# Side-chain replacements in a nanobody against ribosomal protein uL10

A histidine at the end of a helix marks one edge of the site studied here on bacterial large ribosomal subunit protein uL10. The remainder is largely helical, mixing aliphatic and charged side chains.

Target sequence: MRREQKVKEIDALTKRMEAAKAMIFTDYRGMKVSELNELRSKLRKEKSSLKVVKNRLMKLVLKAHGLENLSTYFTGPTALISSESDPVSPAKIVMAFAKDHANLILKGGYLDGSALTANDIDKLSKMPSREELLARALASMSAPATNMAGVLAAIPRKLVYALNAIKESKQQ

Starting nanobody (VHH): QVQLQESGGGLVQPGGSLRLSCAASGSDFEYYFLGWYRQPPGKQREWVATISLMGRPIYADSVKGRFAISRDNAKNTVYLQMNDLKPEDTAVYYCNALDDDGESWGQGTQVTVSS

Folding the sequences together gives this model.
């Protein structure tokens, strides 16, 4: 890789990582191009993206950001899935896609300064999305007003519980 | 392999400021991530700040808003402006140059924050 193109790729990875709220790291060895494009399309619909990364450059960017502990995920063919807004939607898509496509293998991820294992991503994929929580709030509008207030107040608590559950499983 | 030499450390009162400099040898300076790490007494070395090849600064949470990293590619020098210094900022500060082949370290400069 020429130095100038290497600089551009490093800058793009840096921008992507700094903007990302969540990242998922996958092995795509043996996947057809059509399968990768199908996954890209599904992720794009949920405002997420997939980028095949050069491991040496991604490790460099991680180390420069004090995230060297994530470098172990970047061995072998690696695709980086990232979202700027929602950690749950891309986890759901990846887990569902991997169920039907054995060559897509989760390596781990990153959320709000914390490394995630593949098991953590599975747990995250089972959480209610923001849209699902809002839909539950709207469905309870035919119920007493106290139910509506309780559901709306619970949205931040459920997100906190999900993040705390992931943090507590890492302490074990 | 780039060689790095830090300077500008010293003793300062809490709330004070220091500016660290790190001079690098070599023609490839513009192609490195440049950074500062510190080792507090009795603790492991910890990351403080990095500046990218394109001049984008990145900071550890503990120093955001107080420290500023910059680079001057014409002088092969990276700087760390440290403001509002606290006793917990006391450490040996190390300059670091990083590319995809590896990293190089300076010998360190002592910063002590005490009344």
């Amino acid at each position: 890789m020429r130095r100038e193109q290497k600089v551009k790729e490093i800058d793009a990875l840096t921008k992507r990582m700094e903007a990302a709220k969540a990242m998922i790291f996958t092995d795509y060895r043996g996947m057809k191009v059509s399968e990768l494009n199908e996954l890209r399309s599904k992720l794009r619909k949920e405002k997420s993206s997939l980028k095949v990364v050069k491991n040496r450059l991604m490790k460099l960017v991680l180390k420069a950001h004090g995230l060297e502990n994530l470098s172990t995920y970047f061995t072998g063919p690696t695709a980086l899935i990232s979202s700027e807004s929602d950690p749950v939607s891309p986890a759901k898509i990846v887990m569902a896609f991997a169920k039907d496509h054995a060559n897509l293998i989760l390596k781990g991820g990153y959320l709000d300064g914390s490394a995630l294992t593949a098991n953590d991503i599975d747990k995250l994929s089972k959480m209610p999305s923001r849209e699902e929580l809002l839909a539950r709030a709207l469905a309870s509008m035919s119920a007493p007003a106290t139910n509506m207030a309780g559901v709306l107040a619970a949205i931040p608590r459920k997100l906190v519980y999900a993040l705390n559950a992931i943090k507590e499983s890492k302490q074990q | 392999q780039v060689q790095l030499q830090e300077s500008g450390g010293g003793l300062v009162q809490p709330g004070g400021s220091l500016r660290l400099s790190c001079a690098a040898s070599g023609s490839d300076f513009e192609y490195y991530f440049l950074g500062w790490y510190r080792q507090p007494p009795g603790k492991q070395r910890e990351w403080v700040a990095t500046i990218s090849l394109m001049g984008r600064p990145i900071y550890a949470d503990s120093v955001k808003g107080r420290f500023a990293i910059s680079r001057d590619n014409a002088k092969n020098t990276v700087y760390l402006q440290m403001n509002d210094l606290k006793p917990e900022d006391t450490a040996v500060y190390y300059c670091n140059a990083l590319d995809d082949d590896g990293e190089s370290w300076g010998q360190g400069t002592q910063v002590t924050v005490s009344s």

All structures and effects on binding are computed, and none has been tested by experiment. Numbering is sequential along each chain and follows no antibody scheme. Each step makes replacements in the template, the best binder up to that point, and is judged against it.

## Step 1: R56K/I58Q

In the binder's CDR2, Arg56 forms salt bridges with target Asp11 and Glu18 but lies against the like-charged Lys15, while Ile58 rests on target His65. For this binder, R56K/I58Q is predicted to hinder binding, and the template stands. The variant cannot be placed reliably, so contacts offer no explanation.

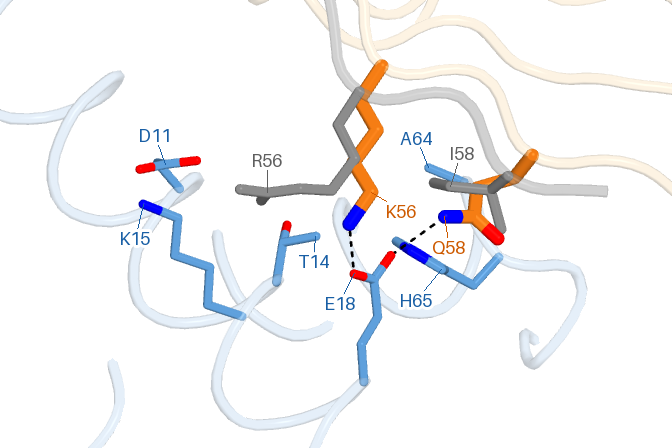
R56K/I58Q near target Asp11, Lys15, Glu18 and His65, with old side chains gray, new ones orange and target residues blue. Throughout, dashed lines are the polar contacts of just the one model drawn; the text counts only contacts that most of the models share.

## Step 2: D28E/R56D

Binder Asp28, in CDR1, pairs with target Arg3, and binder Arg56 with target Asp11 and Glu18. The predicted effect of D28E/R56D on binding is essentially null, so neither is kept. Glu28 preserves the salt bridge, whereas Asp56 finds no lasting partner. The arginine's bridges may be worth little on balance.

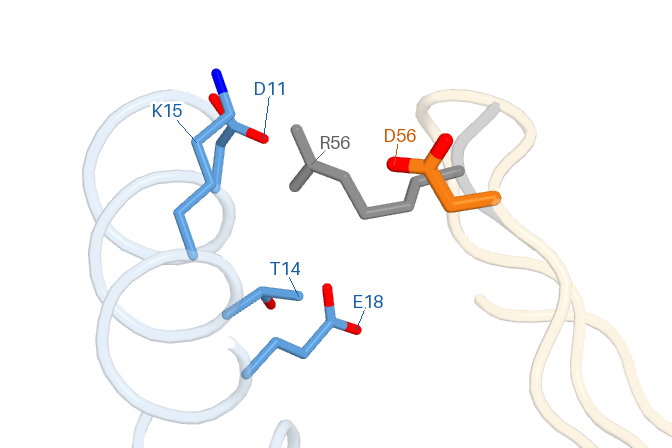
R56D beside target Asp11, Thr14, Lys15 and Glu18.

## Step 3: R56T/D99N

Binder Arg56 again gives up its salt bridges, while Asp99, in CDR3, only grazes target Leu60. Owing to R56T/D99N, the modeled complex strengthens greatly, and this variant becomes the template. Thr56 has no persistent contact and Asn99 remains peripheral, but binder Ile58 now reaches target Glu18. Removing a long cation from beside target Lys15 may help CDR2 settle, though that cannot be the whole explanation, since the variant carrying Asp56 gained nothing.

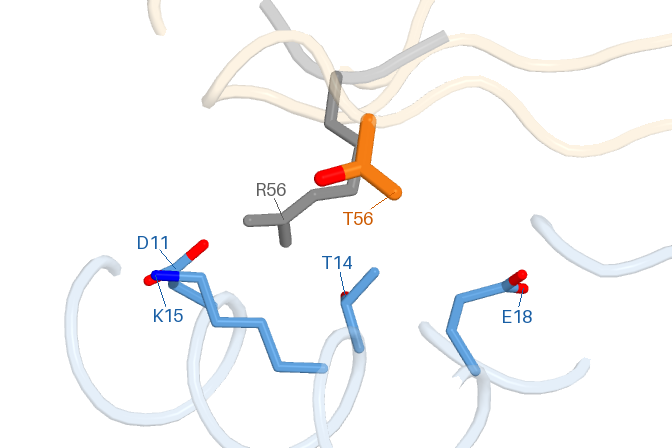
R56T beside target Asp11, Thr14, Lys15 and Glu18.

## Step 4: S52T/E103D

Binder Ser52, in CDR2, brushes target Thr14, and Glu103, in CDR3, pairs with target Lys63. Taken as a pair, S52T/E103D appears in the model to disfavor binding and is dropped. Both interactions persist, leaving the loss unexplained, although the shorter aspartate might bridge with poorer geometry.

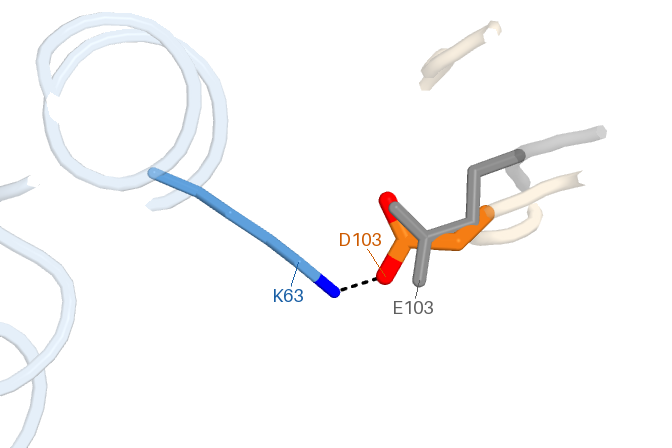
E103D beside target Lys63.

## Step 5: L53P/D100E

Binder Leu53, in CDR2, lies against target Val7 and Ile10, and Asp100, in CDR3, forms salt bridges with target Lys6 and Arg56. For this binder, L53P/D100E is predicted to help binding, and both enter the template. Pro53 retains Val7 and Glu100 retains the bridges. Binder Ser52 gains a hydrogen bond to target Asp11, and binder Met54 meets target Lys8. Proline may steady CDR2, or glutamate may offer better reach; the step cannot separate them.

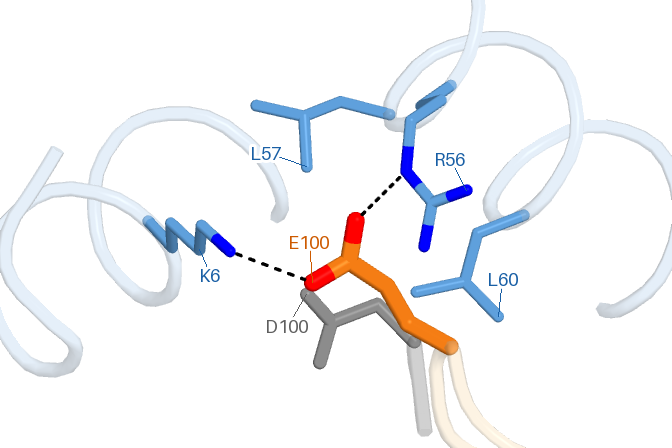
D100E among target Lys6, Arg56, Leu57 and Leu60.

## Step 6: Y31M/P57V

Binder Tyr31, in CDR1, covers target Arg3 and Val7, while Pro57, in CDR2, skims target Glu18. The computed effect of Y31M/P57V on binding is strongly unfavorable, and the template is retained. The new residues keep those partners, but binder Trp47 loses its hold on target Ala64 and Gly66, and binder Ser52 its bond to target Asp11. Losing either the aromatic ring or proline's rigidity may shift the binder.

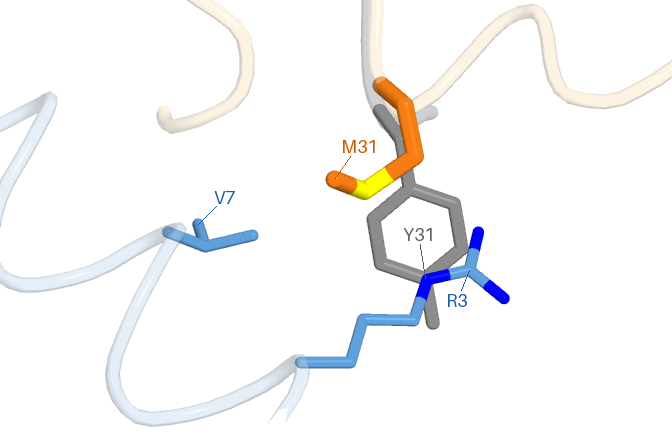
Y31M beside target Arg3 and Val7.

## Step 7: I58K/N99Y

Binder Ile58 contacts target Thr14, Glu18 and His65, whereas Asn99 hardly meets target Leu60. Owing to I58K/N99Y, the modeled complex weakens, so the pair is discarded. Lys58 gains a salt bridge to Glu18 and a hydrogen bond to His65, and Tyr99 stays marginal. However, the binder's framework Trp47 loses target Ala64, His65 and Gly66, suggesting that the new polar contacts do not repay the lost packing.

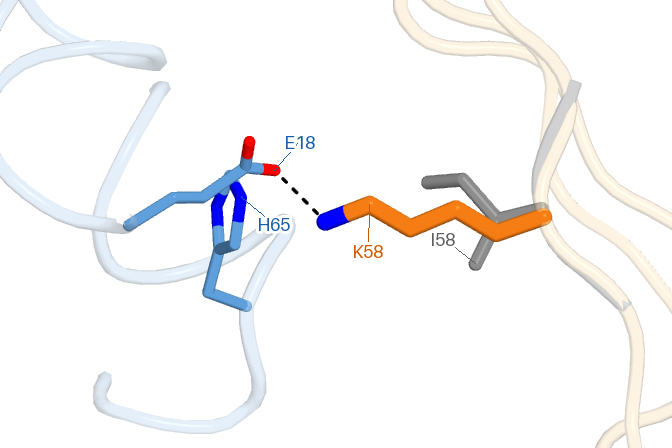
I58K beside target Glu18 and His65, with the old binder superimposed on the new pose.

## Step 8: F33W/I58D

Binder Phe33, in CDR1, sits among target Ile10, Leu60, Val61 and Ala64, and Ile58 spans target Thr14, Glu18 and His65. Taken together, F33W/I58D appears in the model to disfavor binding severely and is not kept. No dependable structure emerges. Tryptophan may overfill the hydrophobic patch, and aspartate may repel Glu18.

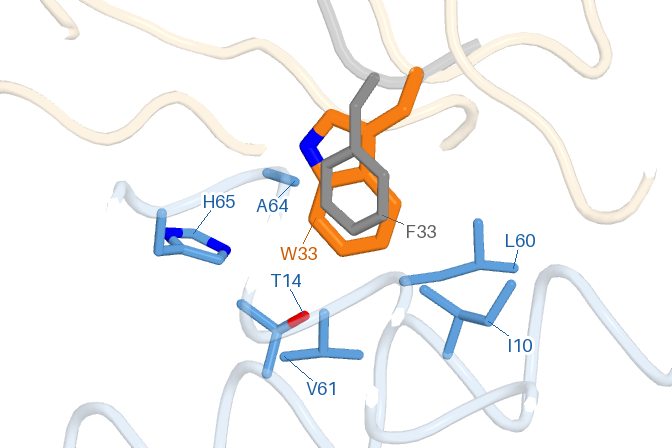
F33W amid target Ile10, Leu60, Val61 and Ala64.

## Step 9: P53Y/T56A

Binder Pro53 touches target Val7, while Thr56 now hydrogen-bonds to target Asp11 and rests on Thr14. For this binder, P53Y/T56A is predicted to hinder binding greatly, and the template stands. Tyr53 adds target Ile10, but Ala56 cannot hydrogen-bond through its side chain, and binder Ser52 also releases Asp11. Losing these polar anchors plausibly outweighs the added packing.

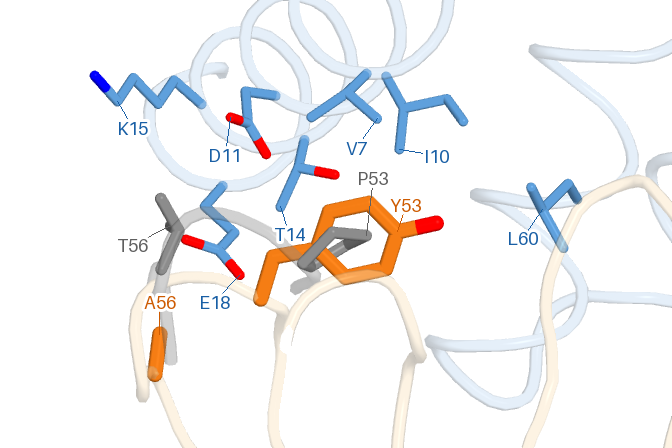
P53Y/T56A near target Val7, Ile10, Asp11, Thr14 and Glu18.

## Step 10: S52H/E100W

Binder Ser52 hydrogen-bonds to target Asp11, and Glu100 pairs with target Lys6 and Arg56. The predicted effect of S52H/E100W on binding is unfavorable, so neither is adopted. His52 lies against target Ile10, Asp11 and Thr14, bonding to the Asp11 backbone, and Trp100 spreads over target Arg3, Lys6, Val7 and Leu60. The broader contact apparently fails to offset losing the salt bridges and binder Thr56's bond to Asp11.

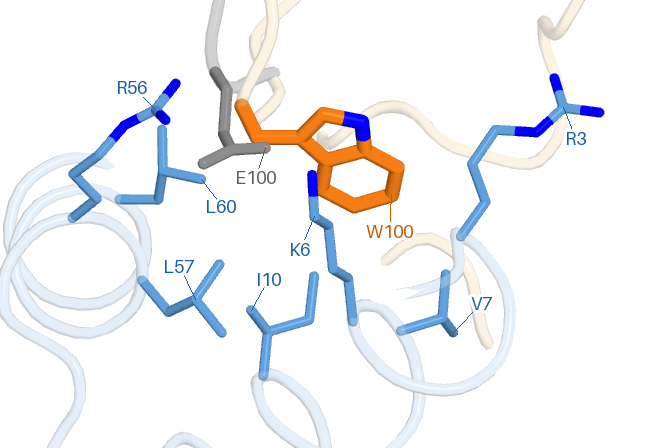
E100W among target Arg3, Lys6, Val7, Arg56 and Leu60.

## Step 11: S52T

Binder Ser52 offers its hydroxyl to target Asp11. Owing to S52T, the modeled complex strengthens, and Thr52 joins the template. It keeps the hydrogen bond and adds contact with target Thr14, probably through its extra methyl group, while binder Thr56 shifts toward target Lys15. The loss in step 4 may therefore reflect E103D, or the different template used there.

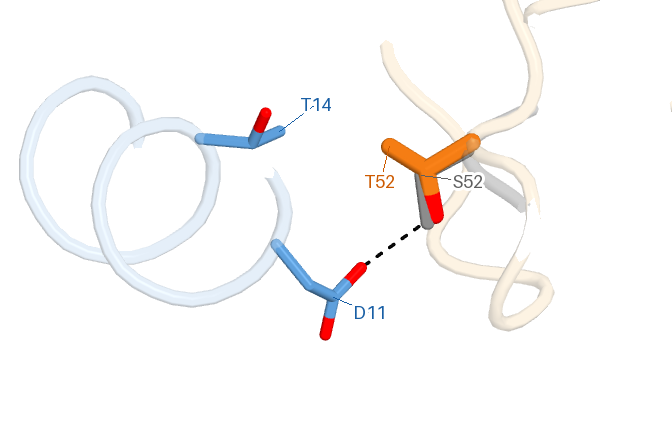
S52T beside target Asp11 and Thr14.

## Step 12: M54L

Binder Met54, in CDR2, lies along target Val7, Lys8 and Asp11. Taken on its own, M54L appears binding-neutral in the model, and methionine stays. Leucine meets the same residues, suggesting that either medium-sized hydrophobic side chain suffices.

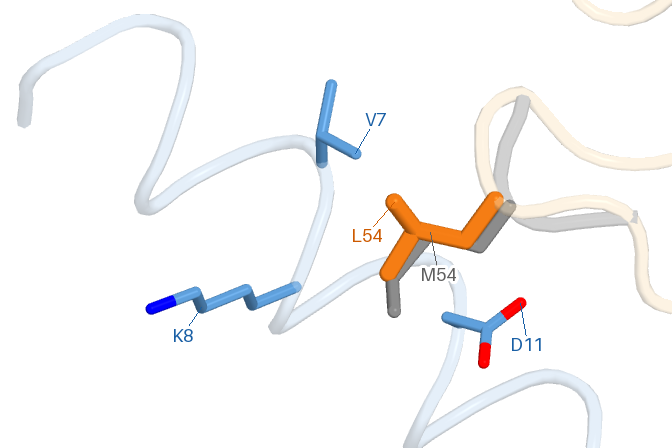
M54L beside target Val7, Lys8 and Asp11.

## Step 13: T50W/M54H

Binder Thr50, in CDR2, sits against target Ala64 and hydrogen-bonds to its backbone, while Met54 covers target Val7, Lys8 and Asp11. For this binder, T50W/M54H is predicted to hinder binding severely, and it is set aside. The resulting complex is too uncertain to yield contacts. Tryptophan may be too large for so close an approach, though histidine could also contribute.

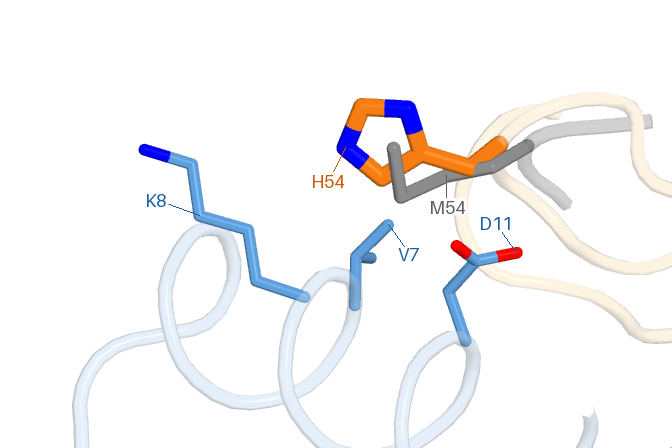
M54H beside target Val7, Lys8 and Asp11.

## Step 14: N99D

Binder Asn99 makes only glancing contact with target Leu60. The computed effect of N99D on binding is essentially null, and asparagine remains. Asp99 merely brushes target Arg3 and Leu60. This reversion suggests that R56T supplied most of the gain in step 3, although the template has since changed.

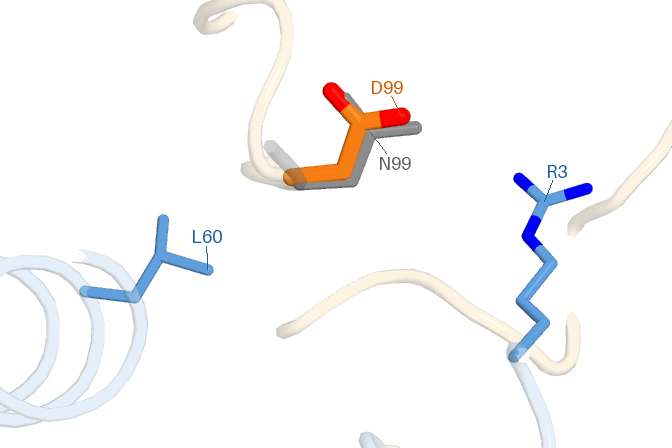
N99D near target Arg3 and Leu60.

## Step 15: Y31F/F33Y

Binder Tyr31 covers target Arg3 and Val7, and Phe33 occupies the patch of target Ile10, Leu60, Val61 and Ala64. Owing to Y31F/F33Y, the modeled complex weakens greatly, and the template is unchanged. Phe31 keeps its partners, while Tyr33 hydrogen-bonds to target Thr14 but loses Val61. A hydroxyl may be costly in this nonpolar patch, though removing the one at position 31 could also matter.

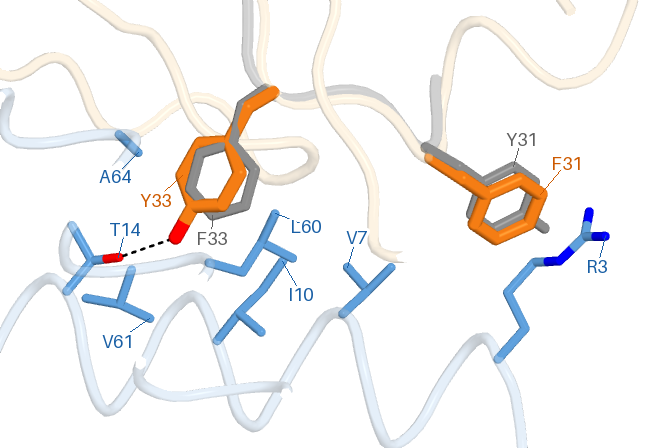
Y31F/F33Y among target Arg3, Val7, Ile10, Thr14, Leu60, Val61 and Ala64.

## Step 16: T56R/E100Y

Binder Thr56 hydrogen-bonds to target Asp11 and touches Lys15, while Glu100 pairs with target Lys6 and Arg56. Taken jointly, T56R/E100Y appears in the model to disfavor binding strongly and is not retained. The restored binder arginine bridges to target Glu18 but crowds Lys15, and binder Thr52 loses target Asp11 and Thr14. Tyr100 contacts target Lys6, Arg56, Leu57 and Leu60 but forms no salt bridge. Disrupted CDR2 bonding and lost charge pairing probably both contribute.

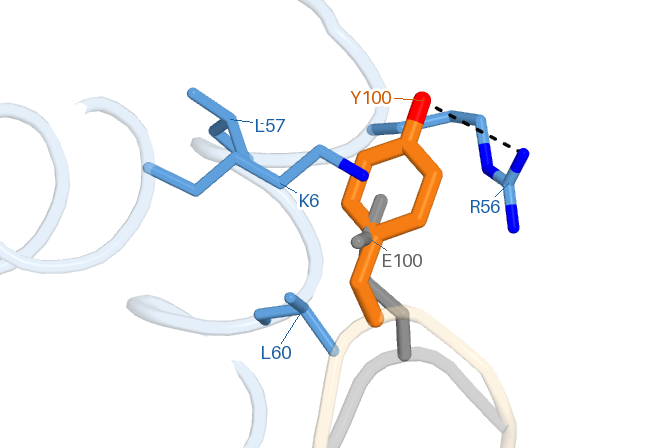
E100Y among target Lys6, Arg56, Leu57 and Leu60.

## The resulting design and what the target favors

The best design overall is the step 11 template, carrying S52T/L53P/R56T/D99N/D100E. Its interface is modeled with confidence, and it is predicted to bind far better than the starting nanobody.

Final sequence: QVQLQESGGGLVQPGGSLRLSCAASGSDFEYYFLGWYRQPPGKQREWVATITPMGTPIYADSVKGRFAISRDNAKNTVYLQMNDLKPEDTAVYYCNALNEDGESWGQGTQVTVSS

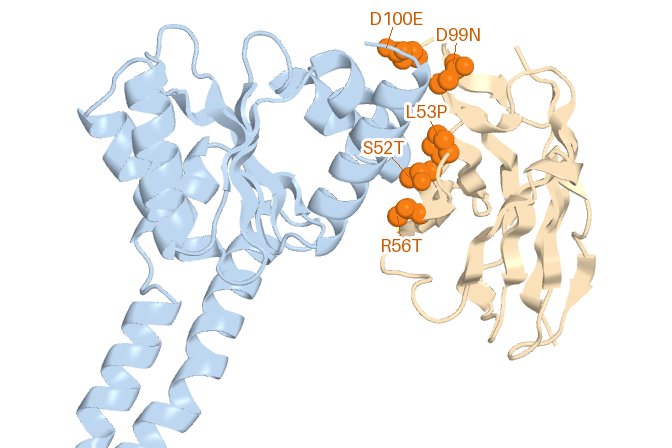
The whole final complex, with the target pale blue, the binder pale orange and side chains differing from the start as orange spheres.

The predictions favor a hydrophobic center, with binder Phe33 on target Ile10, Leu60, Val61 and Ala64, and binder Leu98 alongside. Binder Trp47, Thr50 and Ile58 hold the edge around target Ala64 and His65, while binder Tyr31, Pro53 and either methionine or leucine at 54 cover target Val7.

Target Asp11 appears best served by small hydroxyl-bearing side chains, namely threonines at binder positions 52 and 56. The basic rim favors acids: binder Asp28 for target Arg3, Glu100 for target Lys6 and Arg56, and Glu103 for target Lys63. Binder position 99 accepts asparagine or aspartate.

The predictions argue against enlarging binder residues 33 and 50, placing a long cation at 56, making 58 polar or charged, and trading the acid at 100 for an aromatic ring. These cautions rest on paired replacements, so individual blame is uncertain, but added contacts repeatedly fail to compensate when existing hydrogen bonds and salt bridges are lost.